Interviewer: The target is a PIN domain-containing protein from the Bacteroidota/Chlorobiota group: MQDRPVVLYDANVLYPAQLRDFLMRLALGEVVRAHWTESIHEEWMDNVHADYPDITMGNLRRIRKLMDEALPEALVSGFEGRIRDLSLPDASDRHVLAAAIHVRAGHIVTFNTRDFPTSRLAPHDIEATDPDELISGLFERAPTAVAQVAAAHRRSLTRPSKTRTEYLDLLRSSQLEETARLLQTRRSQL

The starting minibinder is: MKELKEKVKKAYETGNEEELRDAMAEIWKFLSEGYEEGIEDEDFEKEAEELWDLVKEYLEKKKKQ

Modelled complex:
Amino acid sequence: MQDRPVVLYDANVLYPAQLRDFLMRLALGEVVRAHWTESIHEEWMDNVHADYPDITMGNLRRIRKLMDEALPEALVSGFEGRIRDLSLPDASDRHVLAAAIHVRAGHIVTFNTRDFPTSRLAPHDIEATDPDELISGLFERAPTAVAQVAAAHRRSLTRPSKTRTEYLDLLRSSQLEETARLLQTRRSQL
Amino acid sequence: MKELKEKVKKAYETGNEEELRDAMAEIWKFLSEGYEEGIEDEDFEKEAEELWDLVKEYLEKKKKQ
């Protein structure tokens, strides 16, 4: 019996490669049950290609295929009928909320929490949270599991290899300051 | 790649789903990083893609038990 948080990953948290890797590892390690949509995939891929044109859309589609294959239940569909009944500060974000409602996610994970006001999310029992709030909250409930994810993430960084201190500094520079502070208490496990 | 193949083989032989998911995470990182930063060894990449399919198949079989 696994009572994992159900989360929807917004495109802007999947855009940075290192954060995407950490978030994938949370889901593969069964720390969360993660979800996304076709539109979310297209958005982060389009933005990566626009910012880094040498990363082709063909290669981004290969990455996306790995994500969907690794987590075969993550891709959400069938929610589009909900969109027109929702109201958000930016109407183009309504698909994210619609998908989250559809899978009964407890959290929308996004850097743009202001675009998901509590007044619009609370009726559906959904919270908008940034990655640092998500991961630090997971640490409070399952510190060993989160530390194991972080340790595997650090070990995977080989160009160049990172010491524990360098890894924690990477997290701080990646908007994961509270997460880094908490992982310091588990430093020997990293 | 040899270490990763041995990890997958060990995880399959022990029937340990957690170890299979750990192996999947390592292959994920190798492939996704290669696709994003450029392919340095096409033969190595093909081996990793084959190993990915194998781990995926093993995990699907475990779910059916």
């Amino acid at each position: 019996m696994q009572d994992r948080p159900v989360v929807l990953y917004d495109a802007n948290v999947l855009y940075p490669a290192q954060l995407r890797d950490f978030l994938m590892r949370l889901a593969l390690g069964e720390v969360v049950r993660a979800h996304w949509t076709e539109s979310i995939h297209e958005e982060w891929m389009d933005n990566v290609h626009a910012d880094y044109p040498d990363i082709t859309m063909g290669n981004l589609r290969r990455i996306r295929k790995l994500m969907d294959e690794a987590l075969p239940e993550a891709l959400v569909s069938g929610f589009e009928g909900r969109i027109r009944d929702l109201s958000l500060p930016d109407a183009s974000d309504r698909h994210v909320l619609a998908a989250a409602i559809h899978v009964r996610a407890g959290h929308i994970v996004t850097f743009n929490t202001r675009d998901f006001p509590t007044s619009r999310l609370a009726p559906h029992d959904i919270e908008a949270t940034d990655p640092d709030e998500l991961i630090s909250g997971l640490f409070e409930r399952a510190p060993t599991a989160v530390a194991q994810v972080a340790a595997a993430h650090r070990r995977s960084l080989t160009r160049p290899s990172k010491t524990r201190t360098e890894y924690l500094d990477l997290l701080r520079s990646s908007q994961l300051e509270e997460t880094a502070r908490l992982l310091q208490t588990r430093r020997s496990q990293l | 790649m040899k270490e990763l193949k041995e990890k997958v083989k060990k995880a399959y032989e022990t029937g340990n789903e957690e170890e299979l998911r750990d192996a999947m995470a390592e292959i994920w990182k190798f492939l996704s990083e290669g696709y994003e930063e450029g392919i340095e060894d096409e033969d190595f990449e093909k081996e990793a893609e084959e190993l990915w399919d194998l781990v995926k198949e093993y995990l699907e079989k475990k779910k059916k038990q």

How does it sit?

Designer: Its second helix lies across the target's Met24, Leu28, Ile63, Leu66 and Met67, with salt bridges around the edges. Its third helix meets the target's Arg62, Leu66, Glu69 and Ala70. All structures and binding effects here are computed, with no experimental check.

Interviewer: Binder Trp28 touches target Arg20, Asp21, Met24, Ile63, Leu66 and Met67, while binder Tyr35 lies against Asn59, Arg62, Ile63 and Leu66. Is Trp28→Val with Tyr35→Ser harmful or helpful?

Designer: Very harmful, the prediction says. Valine reaches only the target's Leu66, and serine only Asn59. Losing both rings probably leaves the hydrophobic patch poorly covered.

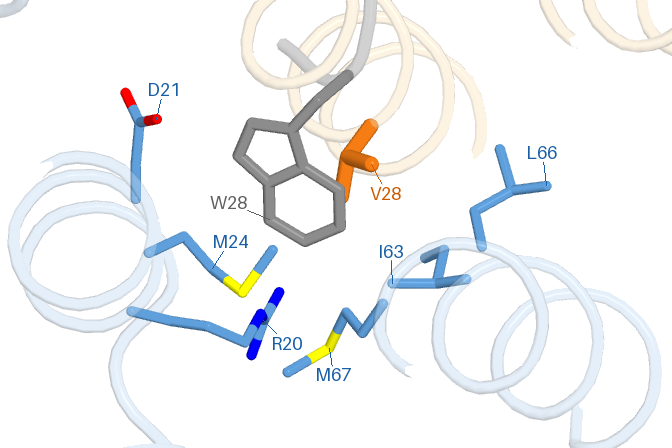
Trp28→Val near target Met24, Ile63 and Leu66, with the old side chain gray, the new orange and target residues blue. The close-ups each come from a single predicted structure, whose polar contacts are dashed; the text follows the consensus of the predictions, so the two can differ.

Interviewer: Binder Leu31 touches target Leu66. Binder Trp52 covers Leu66, Glu69 and Ala70, hydrogen-bonding to Glu69. What do Leu31→Ile and Trp52→Met do to predicted binding?

Designer: Decline, a steep one. Both keep their packing partners, but methionine lacks the ring NH for that hydrogen bond. Isoleucine's branching may also fit poorly, so either could be responsible.

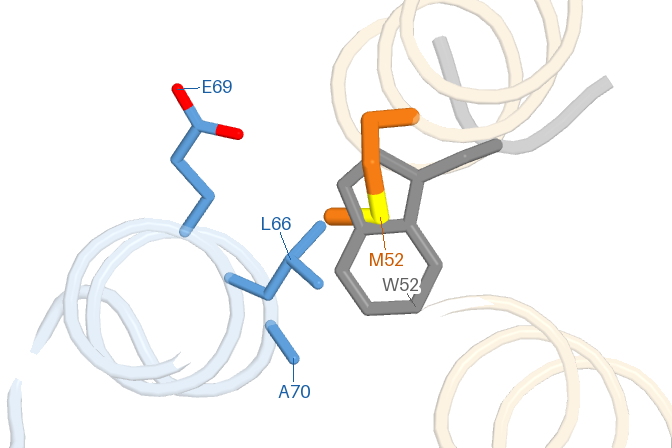
Trp52→Met beside target Leu66, Glu69 and Ala70.

Interviewer: Binder Glu37 forms a salt bridge with target Arg159. How would binding shift with Glu37→Asp plus Tyr35→Glu, replacing the ring beside target Ile63 and Leu66?

Designer: It is predicted to weaken sharply. Aspartate keeps the bridge. Glutamate hydrogen-bonds to target Asn59 but misses Leu66, and its charge probably suits that greasy surface poorly.

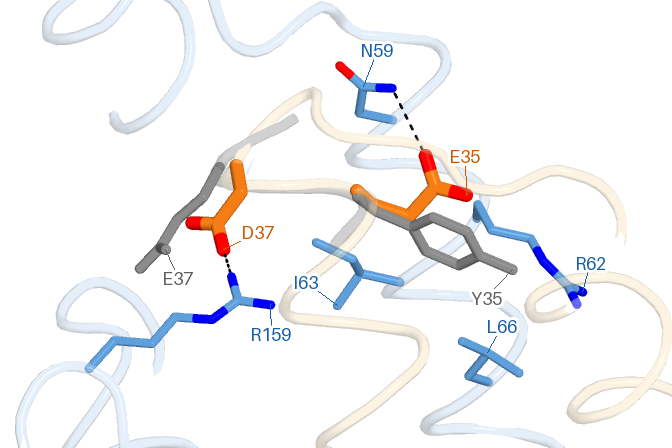
Tyr35→Glu and Glu37→Asp with target Asn59, Arg62, Ile63, Leu66 and Arg159.

Interviewer: Leu31→Pro replaces a contact with target Leu66, and Glu40→Leu changes a loop residue with no steady partner. Would dropping this mutant mean missing a better binder?

Designer: No, its predicted binding is far worse. It has no reliable placement on the target, so its contacts are uncertain. Proline may disrupt the second helix.

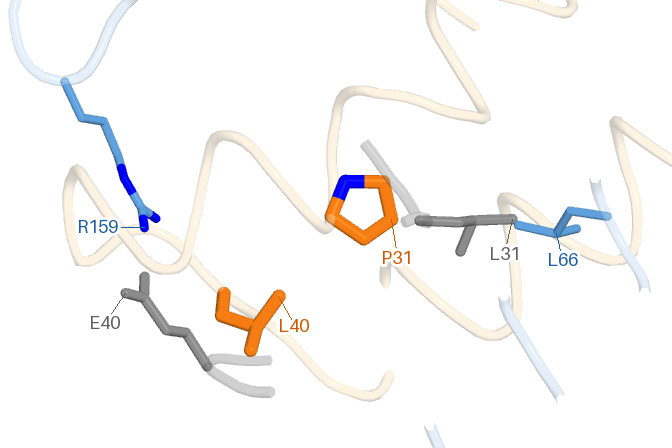
Leu31→Pro and Glu40→Leu overlaid on the parent's pose, with target Leu66 and Arg159.

Interviewer: Tyr35→Phe removes the hydroxyl from the ring against target Asn59, Arg62, Ile63 and Leu66. Glu37→Met removes Arg159's acidic partner. Harmful or helpful?

Designer: Neither, apparently, in the model. Phenylalanine keeps every contact, including the backbone hydrogen bond to target Asn59, while methionine only grazes Arg159. Both the hydroxyl and that bridge look dispensable.

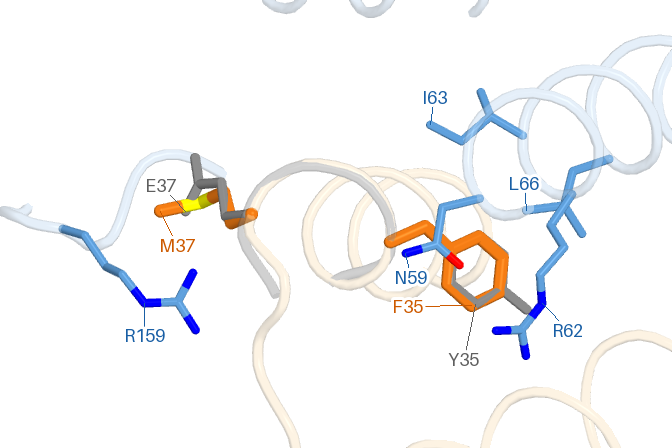
Tyr35→Phe and Glu37→Met with target Asn59, Arg62, Ile63, Leu66 and Arg159.

Interviewer: Binder Lys29 hydrogen-bonds to target Gln18, pairs with Asp21 and touches Ser156. Binder Glu49 pairs with Arg62. A verdict on Lys29→Phe with Glu49→Asp?

Designer: Decline, and the predicted drop is large. Aspartate keeps its bridge. Phenylalanine rests on target Asp21, Arg25 and Ser156 without polar bonds, and binder Trp28 loses contacts, including its hydrogen bond. That disturbance may matter, but neither substitution is isolated.

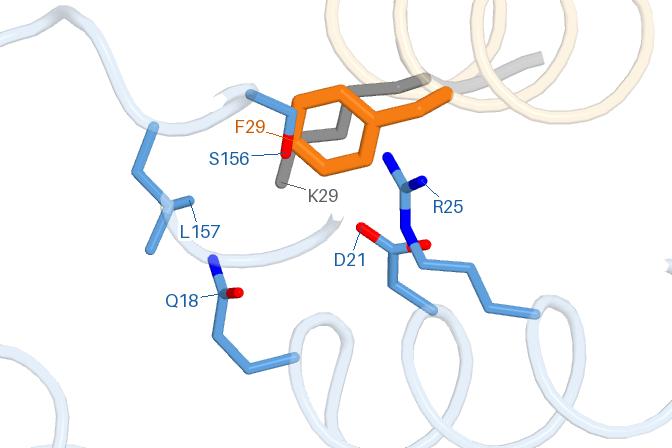
Lys29→Phe among target Gln18, Asp21, Arg25, Ser156 and Leu157.

Interviewer: Binder Glu37 pairs with target Arg159, and binder Lys56 with target Glu69. How would binding shift with Glu37→Val and Lys56→Arg?

Designer: Hardly at all, by the prediction. Valine finds no steady partner. Arginine keeps the Glu69 bridge, though near the target's positive Lys65, so either basic residue seems to serve.

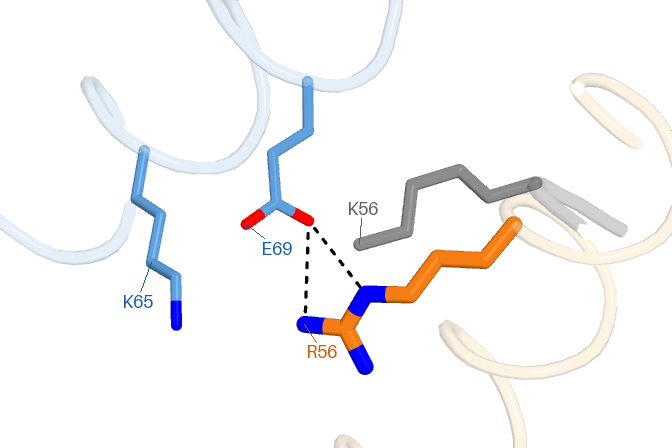
Lys56→Arg with target Lys65 and Glu69.

Interviewer: Lys29→His alters the contact with target Gln18, Asp21 and Ser156, and Tyr35→Phe the ring beside Ile63. Would I miss a better binder by skipping them?

Designer: No, modeled binding is about the same. Histidine hydrogen-bonds to target Asp21 and the Ser156 backbone, perhaps making up for lysine's lost bonds. Phenylalanine again preserves tyrosine's contacts.

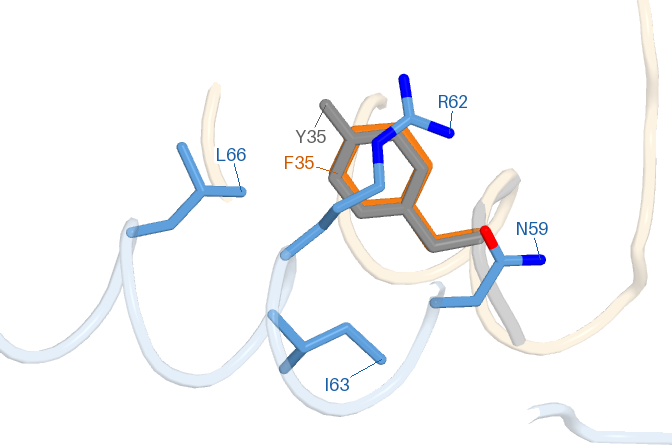
Tyr35→Phe against target Asn59, Arg62, Ile63 and Leu66.

Interviewer: Now Lys29→His, at that same Asp21 site, comes with Lys63→Arg, where the lysine has no steady target contact. Harmful or helpful?

Designer: Helpful, the model suggests, so this becomes the parent. Histidine hydrogen-bonds to target Asp21 and to both the side chain and backbone of Ser156. Arginine just brushes target Pro72, while binder Gly38 and Glu40 engage Arg159. The added polar contacts may help, but histidine gave no gain alongside Tyr35→Phe, so the credit stays with the pair.

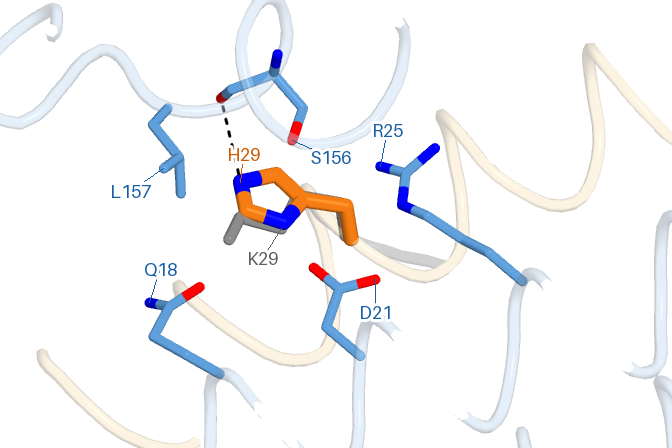
Lys29→His among target Gln18, Asp21, Arg25, Ser156 and Leu157.

Interviewer: Binder Ser32 touches target Ile63, as does Tyr35, which also lies along Arg62. Your verdict on Ser32→Ala with Tyr35→Lys?

Designer: Decline, predicted to be severe. Alanine still touches Ile63. Lysine loses the ring's packing and puts a positive charge near the target's Arg62, where it is probably repelled.

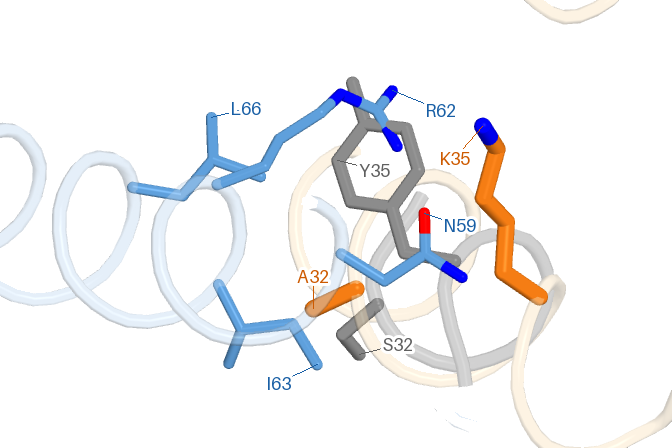
Tyr35→Lys and Ser32→Ala with target Asn59, Arg62, Ile63 and Leu66.

Interviewer: Binder Glu40 now pairs with target Arg159. How would binding shift with Glu40→Asn plus Tyr35→Gln, against the Asn59-to-Leu66 stretch?

Designer: It would likely weaken, going by the model. Glutamine touches target Asn59, Arg62 and Ile63 but misses Leu66, and asparagine trades the salt bridge for a hydrogen bond. Either the lost ring or the lost charge could explain it.

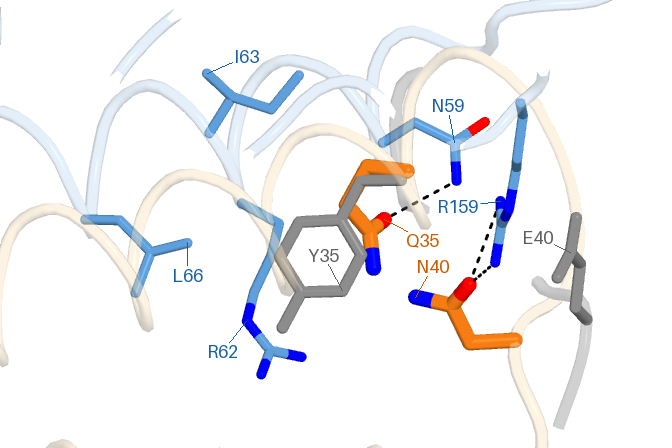
Tyr35→Gln and Glu40→Asn with target Asn59, Arg62, Ile63, Leu66 and Arg159.

Interviewer: Tyr12→Leu lies off the interface. Trp28→Phe changes the ring that covers the target's hydrophobic patch and hydrogen-bonds to Asp21. Would dropping this mutant cost me a better binder?

Designer: Yes, keep it; predicted binding improves, making it the new parent. Phenylalanine gives up target Arg20 and Asp21 but holds Met24, Ile63, Leu66 and Met67. The smaller, wholly nonpolar ring may fit better, although the leucine could contribute without touching the target.

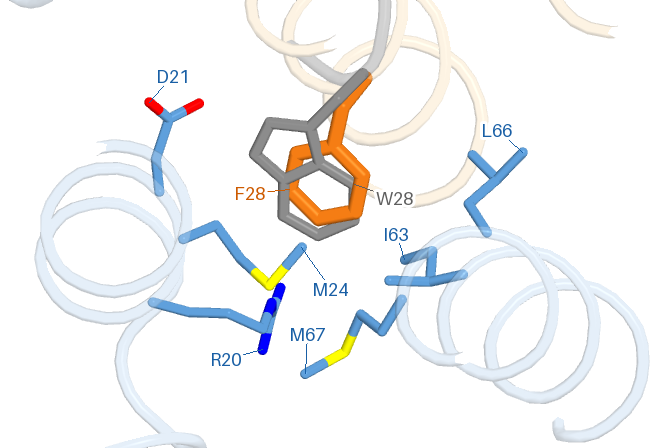
Trp28→Phe with target Arg20, Asp21, Met24, Ile63, Leu66 and Met67.

Interviewer: The binder's Met24 rests on target Leu28 and Ala70, and its Glu26 pairs with target Arg25. Is Met24→Ile with Glu26→Arg harmful or helpful?

Designer: Very harmful, apparently, in the prediction. Isoleucine keeps both partners, but arginine barely reaches Arg25. Reversing the charge near a positive residue is a plausible cause, though isoleucine's shape may count too.

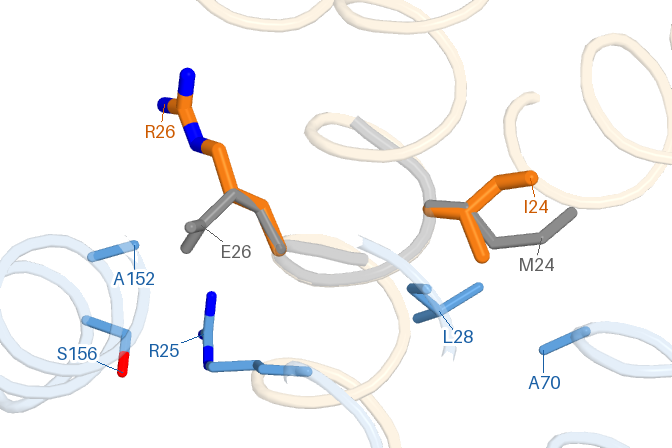
Met24→Ile and Glu26→Arg with target Arg25, Leu28 and Ala70.

Interviewer: Binder Leu31 sits on target Leu66, and binder Glu37 now only skims Arg159. Sum up Leu31→Phe with Glu37→Gly.

Designer: Decline, as modeled. Phenylalanine still touches target Leu66 and glycine has no steady contact. Binder Ser32 loses target Ile63, and binder Glu40 loses Arg159. The ring may crowd its neighbors, or glycine may loosen the helix end.

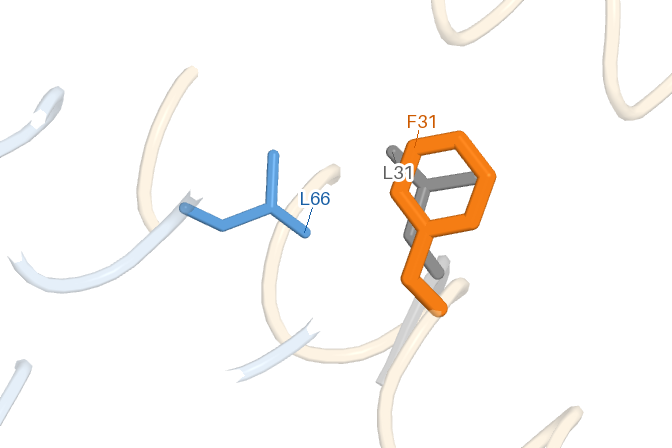
Leu31→Phe beside target Leu66.

Interviewer: How would binding shift if Leu31→Phe, on target Leu66, came instead with Glu45→Leu, where the glutamate now has no steady partner?

Designer: It is again predicted to weaken. Phenylalanine keeps Leu66, the new leucine stays clear of the target, and binder Ser32 again loses Ile63. The repeat suggests that position 31 has too little room for a ring.

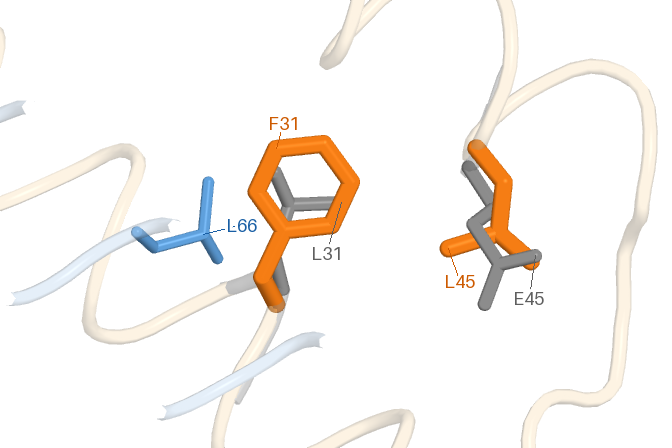
Leu31→Phe and Glu45→Leu, with target Leu66.

Interviewer: Binder Glu26 pairs with target Arg25, and binder His29 hydrogen-bonds to Asp21 and Ser156. Would leaving out Glu26→Asp with His29→Phe mean missing a better binder?

Designer: No, predicted binding is about level. Aspartate keeps the bridge, and phenylalanine lies against target Asp21, Ser156 and Leu157. Packing may replace the hydrogen bonds here, so phenylalanine alone may not explain the earlier drop with Glu49→Asp.

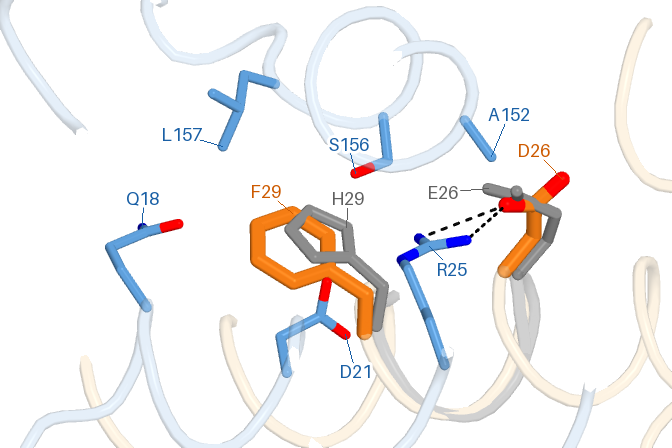
His29→Phe and Glu26→Asp with target Asp21, Arg25, Ser156 and Leu157.

Interviewer: Binder Phe28 covers target Met24, Ile63, Leu66 and Met67, and binder Tyr35 meets Asn59, Arg62 and Ile63. Is Phe28→Ile with Tyr35→His harmful or helpful?

Designer: Harmful, with a large predicted loss. Isoleucine retains only target Leu66 and Met67. Histidine keeps Asn59 and Ile63 but loses Arg62 and the backbone hydrogen bond. Both probably cover too little surface.

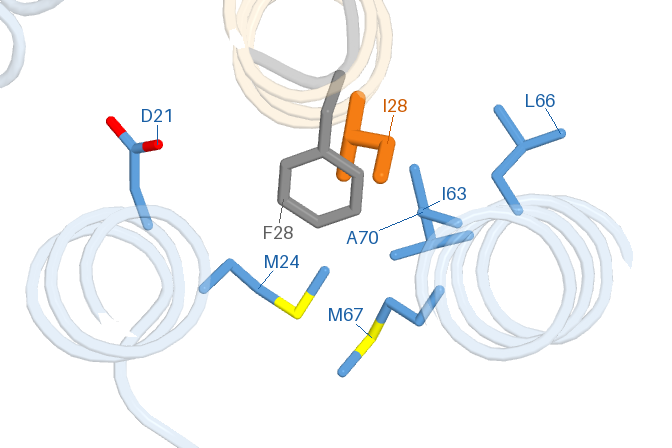
Phe28→Ile with target Asp21, Met24, Ile63, Leu66, Met67 and Ala70.

Interviewer: Which design comes out best?

Designer: The one carrying Tyr12→Leu, Trp28→Phe, Lys29→His and Lys63→Arg. It has a confidently modeled interface and is predicted to bind better than the start. Its sequence is: MKELKEKVKKALETGNEEELRDAMAEIFHFLSEGYEEGIEDEDFEKEAEELWDLVKEYLEKKRKQ

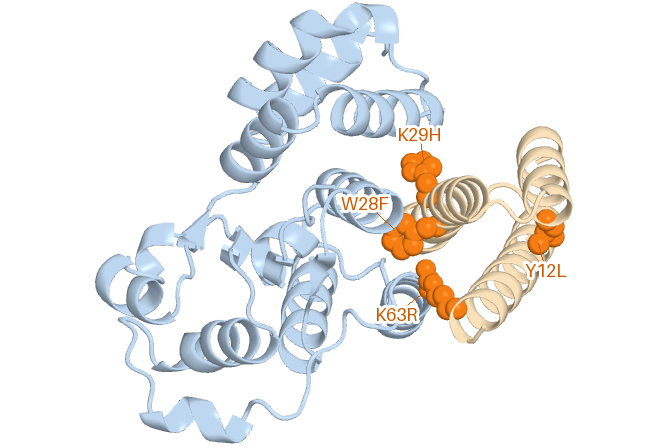
The final complex, with the target pale blue, the binder pale orange and the changed side chains as orange spheres.

Interviewer: What does this target want from a binder?

Designer: The predictions favor two aromatic anchors: phenylalanine at binder position 28, over target Met24, Ile63, Leu66 and Met67, and tyrosine or phenylalanine at 35, along Asn59, Arg62 and Ile63. They also favor keeping the binder's Met24, Leu31 and Trp52 on the surrounding nonpolar surface.

At the rim, the best model has histidine at 29 by target Asp21 and Ser156, acids at 26 and 40 facing Arg25 and Arg159, and a basic residue at 56 facing Glu69. Position 37 looks tolerant.

The predictions argue against small aliphatic residues at 28, small, polar or charged replacements at 35, proline or extra bulk at 31, and positive charge at 26. Since the substitutions came in pairs, each single-position preference remains an inference.